The starting design was a 70-residue minibinder modelled against the small, regulatory subunit of acetolactate synthase from a Chloroflexota bacterium. Nothing was tested at the bench, so all structures and changes in binding are computed predictions.

Target sequence: MPGSGQTGRHVIAAIVRDRPGVLNRVASLLRARTFNIESLAVGRSEAPDLSRMTIVLHGDDYGVEQVSKQLYRLIDVLKVQDMTAERSIEHELALIKVRATNANRAEVLKLVELSHGRIVDVAADAVVVEAAGSPDEIVGLVDHLSTYGIKELVRTGSVVMARGSQSIGYEGANR

Starting design: MVNLIALLLALLIIRQNGIGAGGFSEEEYEELFKKLSEKAEKDDRFPPHYSFHPDNAKEQFAKMYEEYKQ

A model of the two together, with the target as the first chain:
């Protein structure tokens, strides 16, 4: 049946209280599992003293469900939600330094424009492209730019939120 | 000083994706992770913002780890 035993990509959002040790305990729990962790992003949430964490990992549905339940049990972890099947927005930022000569610069700029990227720096033999979008959109742009030569690539990894008016619920939010 | 949580998370990403970080054996990884985890558990400082991706995690870890060793 679908999802049973099949390894797949999961995007998990977690809300944690900003206290010493909380992220250490999350990291330790993740270490104990065999997931490939595609990315990890942590930043301050809209609520004071809370942080939002986005974990993108590859594992089977059962294993991810189990680790999600275990994360919920940790002190200072207020909410864990697997966003994979949700209608969501998953975006990351990338900075891509690409080789650009007098001969190819116009092509590079056109490609970046068509991909909704931005030129944020211009040098004699390179340009820096900023792009925000889904991981697939970022990978697609990097693949197209690779024919000109990628000199440097930095990716943040994803952040995620549900589409529409709904927000991730946690103890303070549901009073 | 190097933020211990940032270093630990970078190490986690590298290890869990099979990316070599200076050729750490399984034993060396376990020892380093435990050492960093013990220190991080005692650290009062709150980490503000971190993001890690396998495409750049190796370089990020290497820079932070060199600073940490000093």

The binder's first two helices lay against the target helix bearing Leu23, Asn24, Ala27 and Arg31, with the first also reaching target Ile37 and Leu40. A short binder strand paired with the target's strand at Leu40 and Val42. The loop before it lay near target Asp18, and the loop after it met target Val154 and Arg155. Each candidate was compared with the working design, the best found up to that point.

The first candidate carried Q16S+D44P. Gln16, in the binder's first helix, had hydrogen-bonded to the backbone of target Leu30 and Arg33 and leaned on Ile37, while the binder's loop residue Asp44 had only grazed target Pro20. Predicted affinity increased, and this became the working design. Ser16 hydrogen-bonded to the backbone of target Ile37, and Pro44 remained peripheral. A short polar side chain may suit that backbone, or proline may have stiffened the loop, but the effects could not be separated.

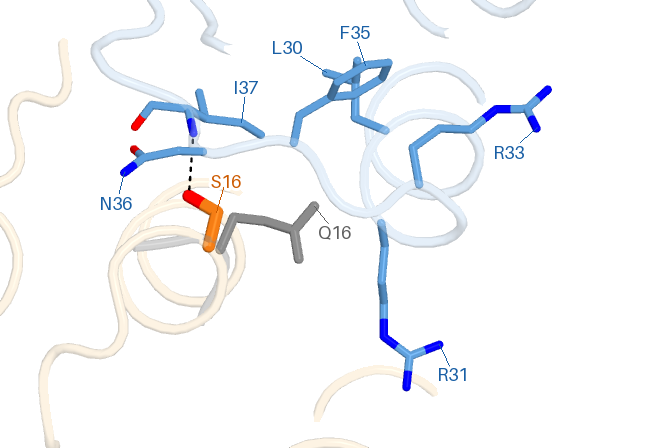
Q16S near target Leu30, Arg33 and Ile37, with the old side chain in gray, the new one in orange and target residues in blue. Here and below, any dashes link polar atoms that lie close in one sampled model; the description keeps to bonds found in a majority of the models.

L12V shortened a first-helix leucine that had nestled among target Ala27, Leu30, Arg31 and Ile37. The candidate scored below the working design and was dropped. Val12 reached only Ala27 and Leu30 of that group, suggesting that it underfilled a largely nonpolar hollow. Valine is also less suited to helices.

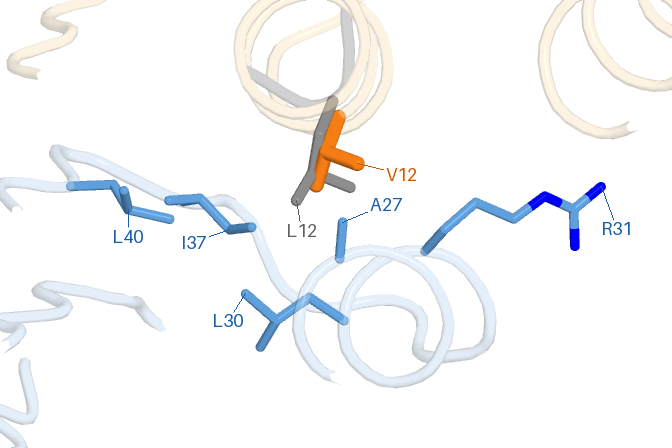
L12V among target Ala27, Leu30, Arg31 and Ile37.

L8D+Y50V altered the binder's first helix and its strand. Leu8 had touched target Ala27, and Tyr50 had covered target Leu23 and Val42 while pairing with the Val42 backbone. By the model, this candidate was far less likely to bind, and it was discarded. It could not be placed reliably on the target, so its contacts were unknown. A charge beside a nonpolar surface and the loss of an aromatic ring were both plausible causes.

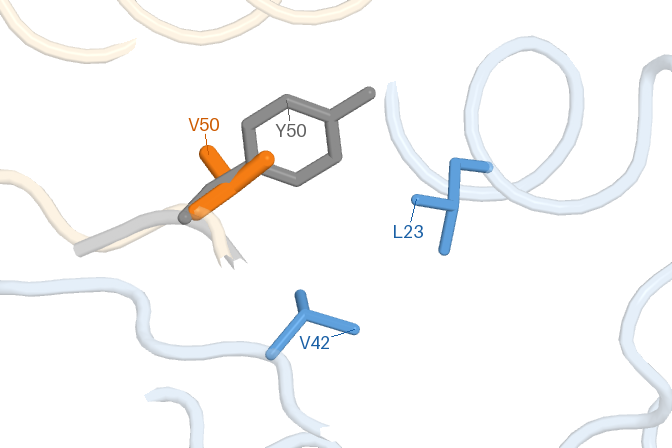
Y50V beside target Leu23 and Val42.

H49E put a negative charge in the loop just before the binder's strand, where His49 had rested on target Gly43. The result was inferior by the score, and histidine stayed. Glu49 still touched Gly43, so the contacts did not explain the decline. No salt bridge to nearby target Arg44 appeared that might have repaid the cost of partly shielding a carboxylate from water.

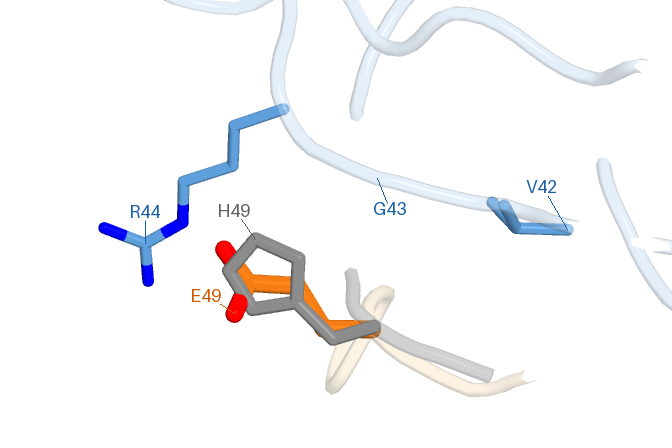
H49E beside target Val42, Gly43 and Arg44.

H49Y replaced the same histidine, lying on target Gly43, with a larger ring. Predicted affinity was essentially unchanged, and the mutation was not adopted. Tyr49 brushed target Ala41, Val42, Gly43 and Thr156 without settling firmly on any. The position seemed to accept a ring more readily than an acid, with no reward for extra size.

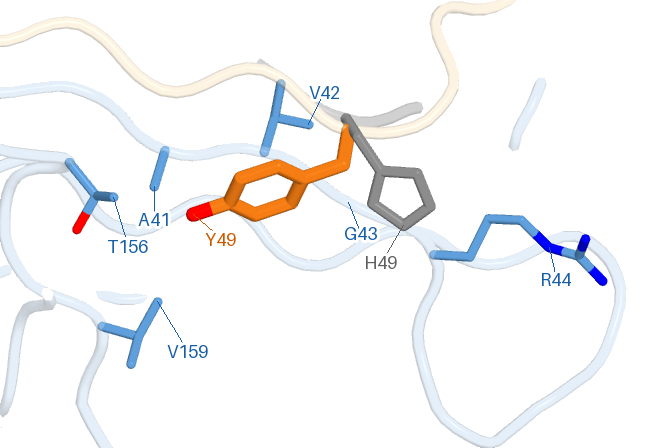
H49Y near target Ala41, Val42, Gly43 and Thr156.

N56W changed the loop after the binder's strand, where Asn56 had contacted target Val154 and hydrogen-bonded to the backbone of Arg155. This candidate was predicted to bind worse and was set aside. Trp56 kept the Val154 contact but lost the hydrogen bond. A small amide able to satisfy a backbone group appeared more useful here than nonpolar bulk.

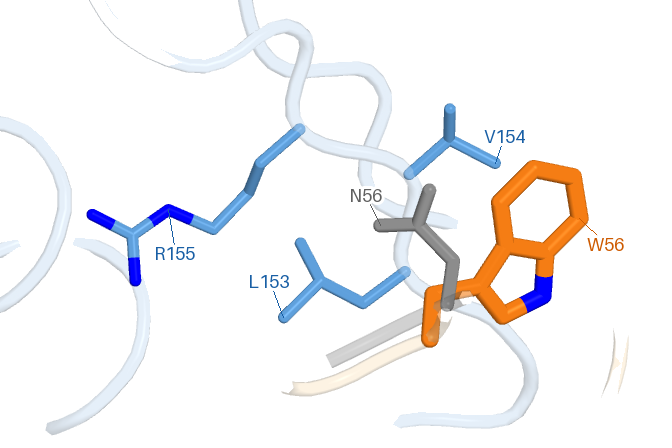
N56W beside target Leu153, Val154 and Arg155.

P47I replaced a binder loop proline that had no consistent target contact in the working design. The candidate scored above that design and took its place. Ile47 only skimmed target Leu23, too lightly to account for the gain. Removing proline's backbone constraint may have let the loop settle more favorably.

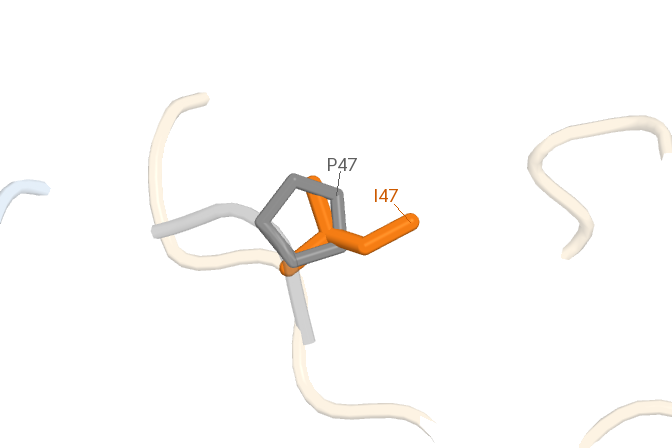
P47I, with no target residue close enough to be drawn.

Next door, F46L removed a binder ring that had lain against target Asp18, Arg19, Val22, Leu23 and Ser51. Predicted affinity decreased, so phenylalanine was retained. Leu46 reached only Asp18, and the backbone hydrogen bond between binder Pro48 and target Gly43 disappeared. The broad ring probably both filled this site and held the adjoining loop against the target.

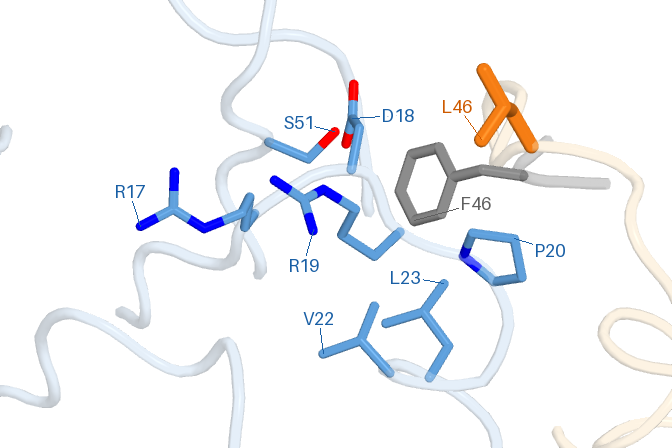
F46L near target Asp18, Arg19, Val22, Leu23 and Ser51.

P54A lay just past the binder's strand, where Pro54 had rested against target Glu38. The model judged this candidate more likely to bind, and it became the working design. Ala54 kept the contact and added a backbone hydrogen bond with Glu38. Binder His53 also gained contacts with target Glu38 and Ser39 and a hydrogen bond to Arg155. Proline lacks a backbone NH, so replacing it probably allowed the strand pairing to extend.

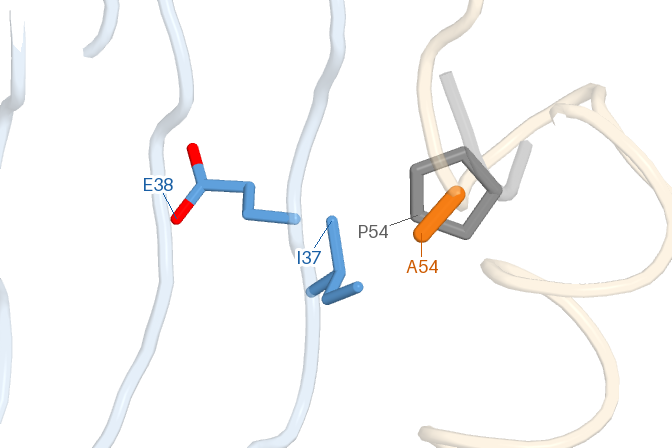
P54A beside target Ile37 and Glu38.

F46P placed proline in the binder loop where Phe46 had spanned target Asp18, Arg19, Val22, Leu23 and Ser51. It proved inferior by the score and was rejected. Pro46 made no lasting target contact, and binder Pro48 again lost its hydrogen bond to target Gly43. Binder Ile47 picked up contacts with target Asp18 and Leu23, but apparently could not substitute for the ring.

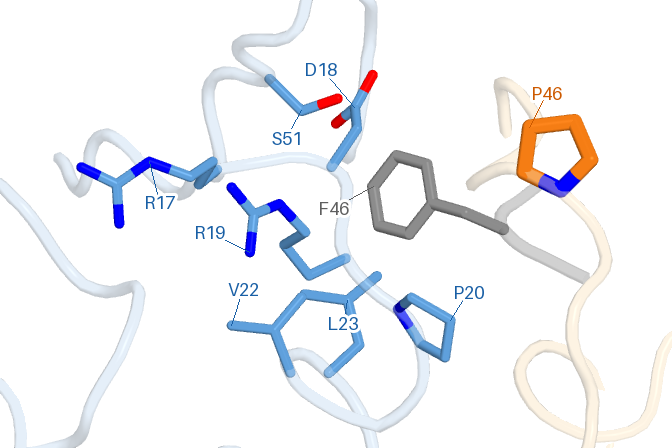
F46P near target Asp18, Arg19, Val22, Leu23 and Ser51.

L12F+F52L exchanged residue types between the binder's first helix and strand. Leu12 had sat among target Ala27, Leu30, Arg31 and Ile37, and Phe52 had paired with the backbone of target Leu40. The pair was predicted to bind worse and was not kept. Both new residues preserved those contacts, but binder Ile13 lost touch with target Ser39 and Leu40, and binder Phe33 with target Ala27. Either the added bulk at 12 or the smaller side chain at 52 could have disturbed the surrounding packing.

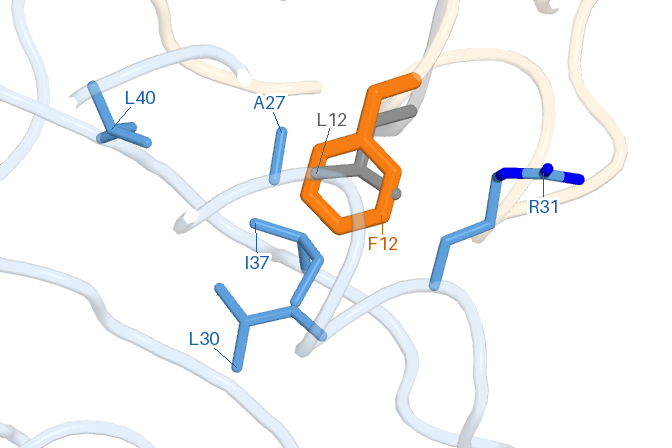
L12F among target Ala27, Leu30, Arg31, Ile37 and Leu40.

P48Y replaced the binder loop proline that had touched target Arg44 and formed a backbone hydrogen bond with Gly43. The candidate scored below the working design, which stood. Tyr48 lay against target Leu23 instead, both former interactions were gone, and binder Phe46 lost contact with target Ser51. This proline may have fixed the backbone in the shape needed to approach the target's strand.

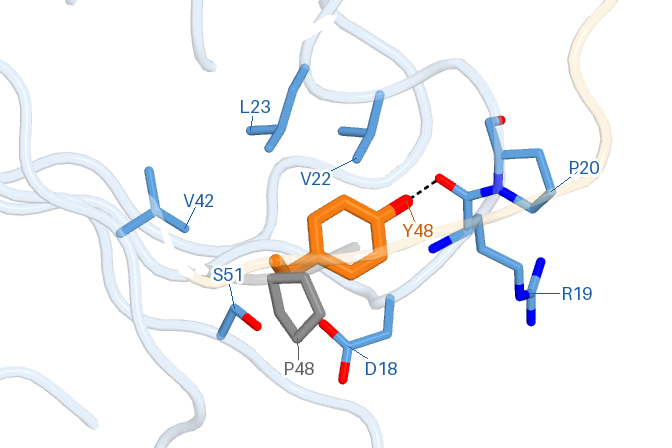
P48Y near target Asp18, Leu23, Val42 and Ser51.

L12A trimmed the binder leucine between target Ala27, Leu30, Arg31 and Ile37 to a methyl group. By the model, the candidate was less likely to bind, and leucine remained. Ala12 made only glancing contact with those residues, and binder Ile13 lost target Ser39 and Leu40. Because alanine favors helices, poor filling of the hollow was the simplest explanation shared with valine.

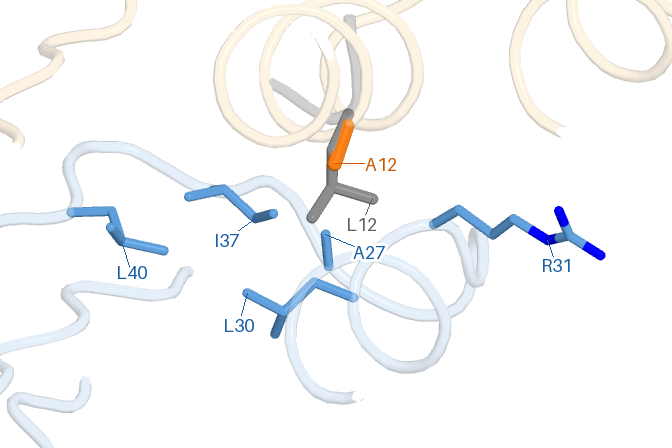
L12A among target Ala27, Leu30, Arg31 and Ile37.

F33L changed the binder's second helix, where Phe33 had lain across target Ala27, Ser28 and Arg31. The candidate scored about level with the working design and was not carried forward. Leu33 touched only Arg31, while binder Leu8 gained contact with target Ala27. That compensation may explain why the ring was dispensable.

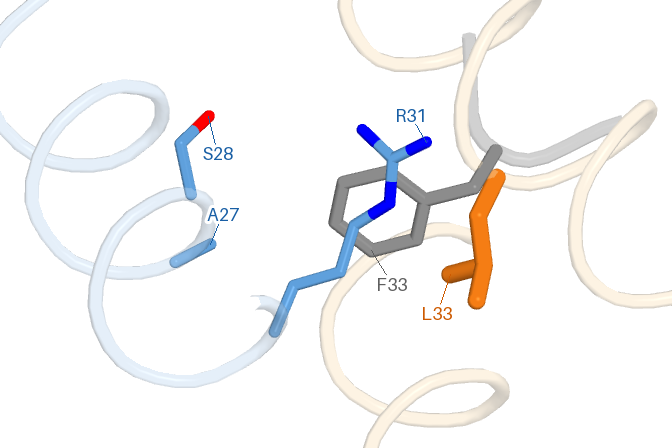
F33L beside target Ala27, Ser28 and Arg31.

L8G+I47P removed a side chain from the binder's first helix and restored a loop proline. Leu8 had been lightly touching target Asn24, and Ile47 target Leu23. Predicted affinity decreased sharply, and the candidate was discarded. Gly8 had no stable target contact, whereas Pro47 met target Asp18 and Leu23. Binder Ile5 lost target Asn24, and binder Ile13 lost target Ser39 and Leu40. Glycine may have loosened the helix, although the return of proline, which undid an earlier gain, probably contributed too.

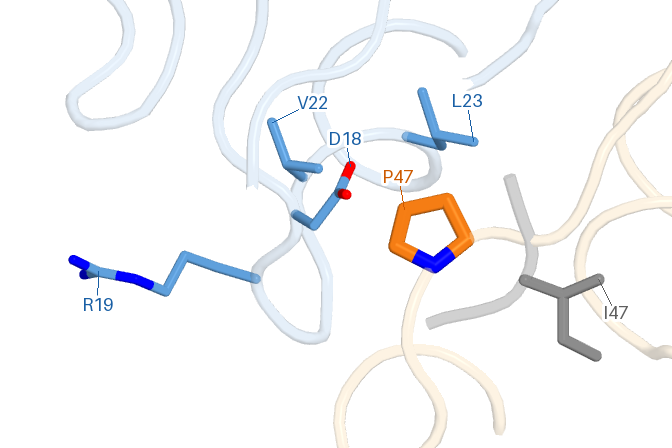
I47P near target Asp18, Arg19, Val22 and Leu23.

L8I+F33L combined nonpolar substitutions in the binder's first two helices. Leu8 had grazed target Asn24, and Phe33 had covered target Ala27, Ser28 and Arg31. The candidate was predicted to bind about as well as the working design, which was retained. Ile8 brushed Asn24 and Ala27, and Leu33 held only Arg31. Binder Arg15 gained a hydrogen bond to the target Arg31 backbone, while binder Leu12 lost target Leu30 and Ile37. Since F33L alone had been neutral, isoleucine appeared acceptable at position 8.

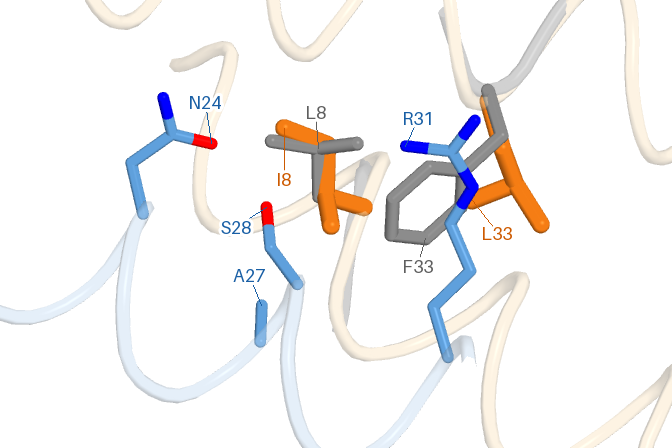
L8I+F33L near target Asn24, Ala27, Ser28 and Arg31.

G20E added a charge to the loop after the binder's first helix, where Gly20 had no regular target contact. The score hardly moved, and glycine was kept. Glu20 also stayed clear of the target, consistent with a position outside the interface.

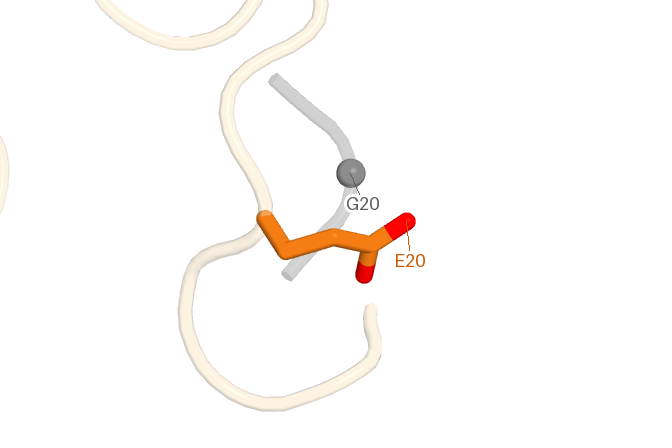
G20E, with no target residue close enough to be drawn.

The best design overall carried Q16S+D44P+P47I+P54A. It was predicted to bind far better than the starting design, and its interface was modelled with confidence.

Final design: MVNLIALLLALLIIRSNGIGAGGFSEEEYEELFKKLSEKAEKDPRFIPHYSFHADNAKEQFAKMYEEYKQ

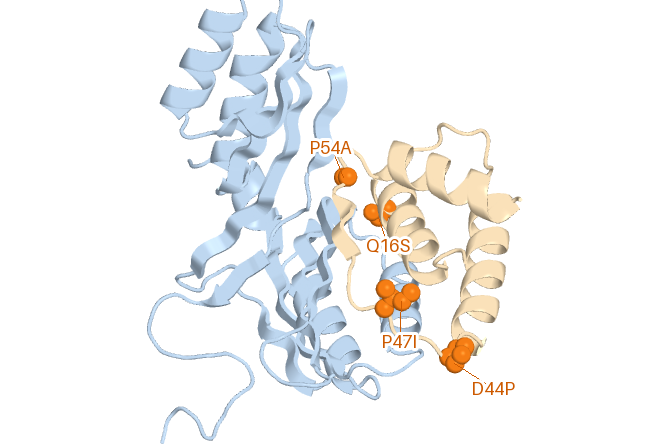
The final complex, with the target in pale blue, the binder in pale orange and side chains that differ from the start as orange spheres.

The predictions favored a binder that filled the target's nonpolar sites and satisfied its exposed backbone. Binder position 12 was best served by leucine, in the hollow formed by target Ala27, Leu30, Arg31 and Ile37, and position 46 by phenylalanine, beside target Asp18, Val22 and Leu23. Binder Tyr50, Phe52 and Ala54 paired with the backbone of target Val42, Leu40 and Glu38, and binder Pro48 with target Gly43. Proline was preferred at 48 but disfavored at 46, 47 and 54. Small polar side chains supplied further backbone hydrogen bonds, from binder Asn56 to target Arg155 and from binder Ser16 to target Ile37, although Ser16 arrived only together with Pro44. Salt bridges from binder Glu30, Glu41 and Asp55 to target Arg31, Arg25 and Arg155 were present at both start and finish but were never probed.

Binder positions 20 and 33 tolerated the changes tried, and 49 accepted tyrosine. The predictions argued against smaller side chains at 12 or 46, glutamate at 49, tyrosine at 48 and tryptophan at 56. Both large predicted losses involved aspartate or glycine at 8, each alongside another mutation, so a sizeable nonpolar residue there and tyrosine at 50 remained the cautious choices.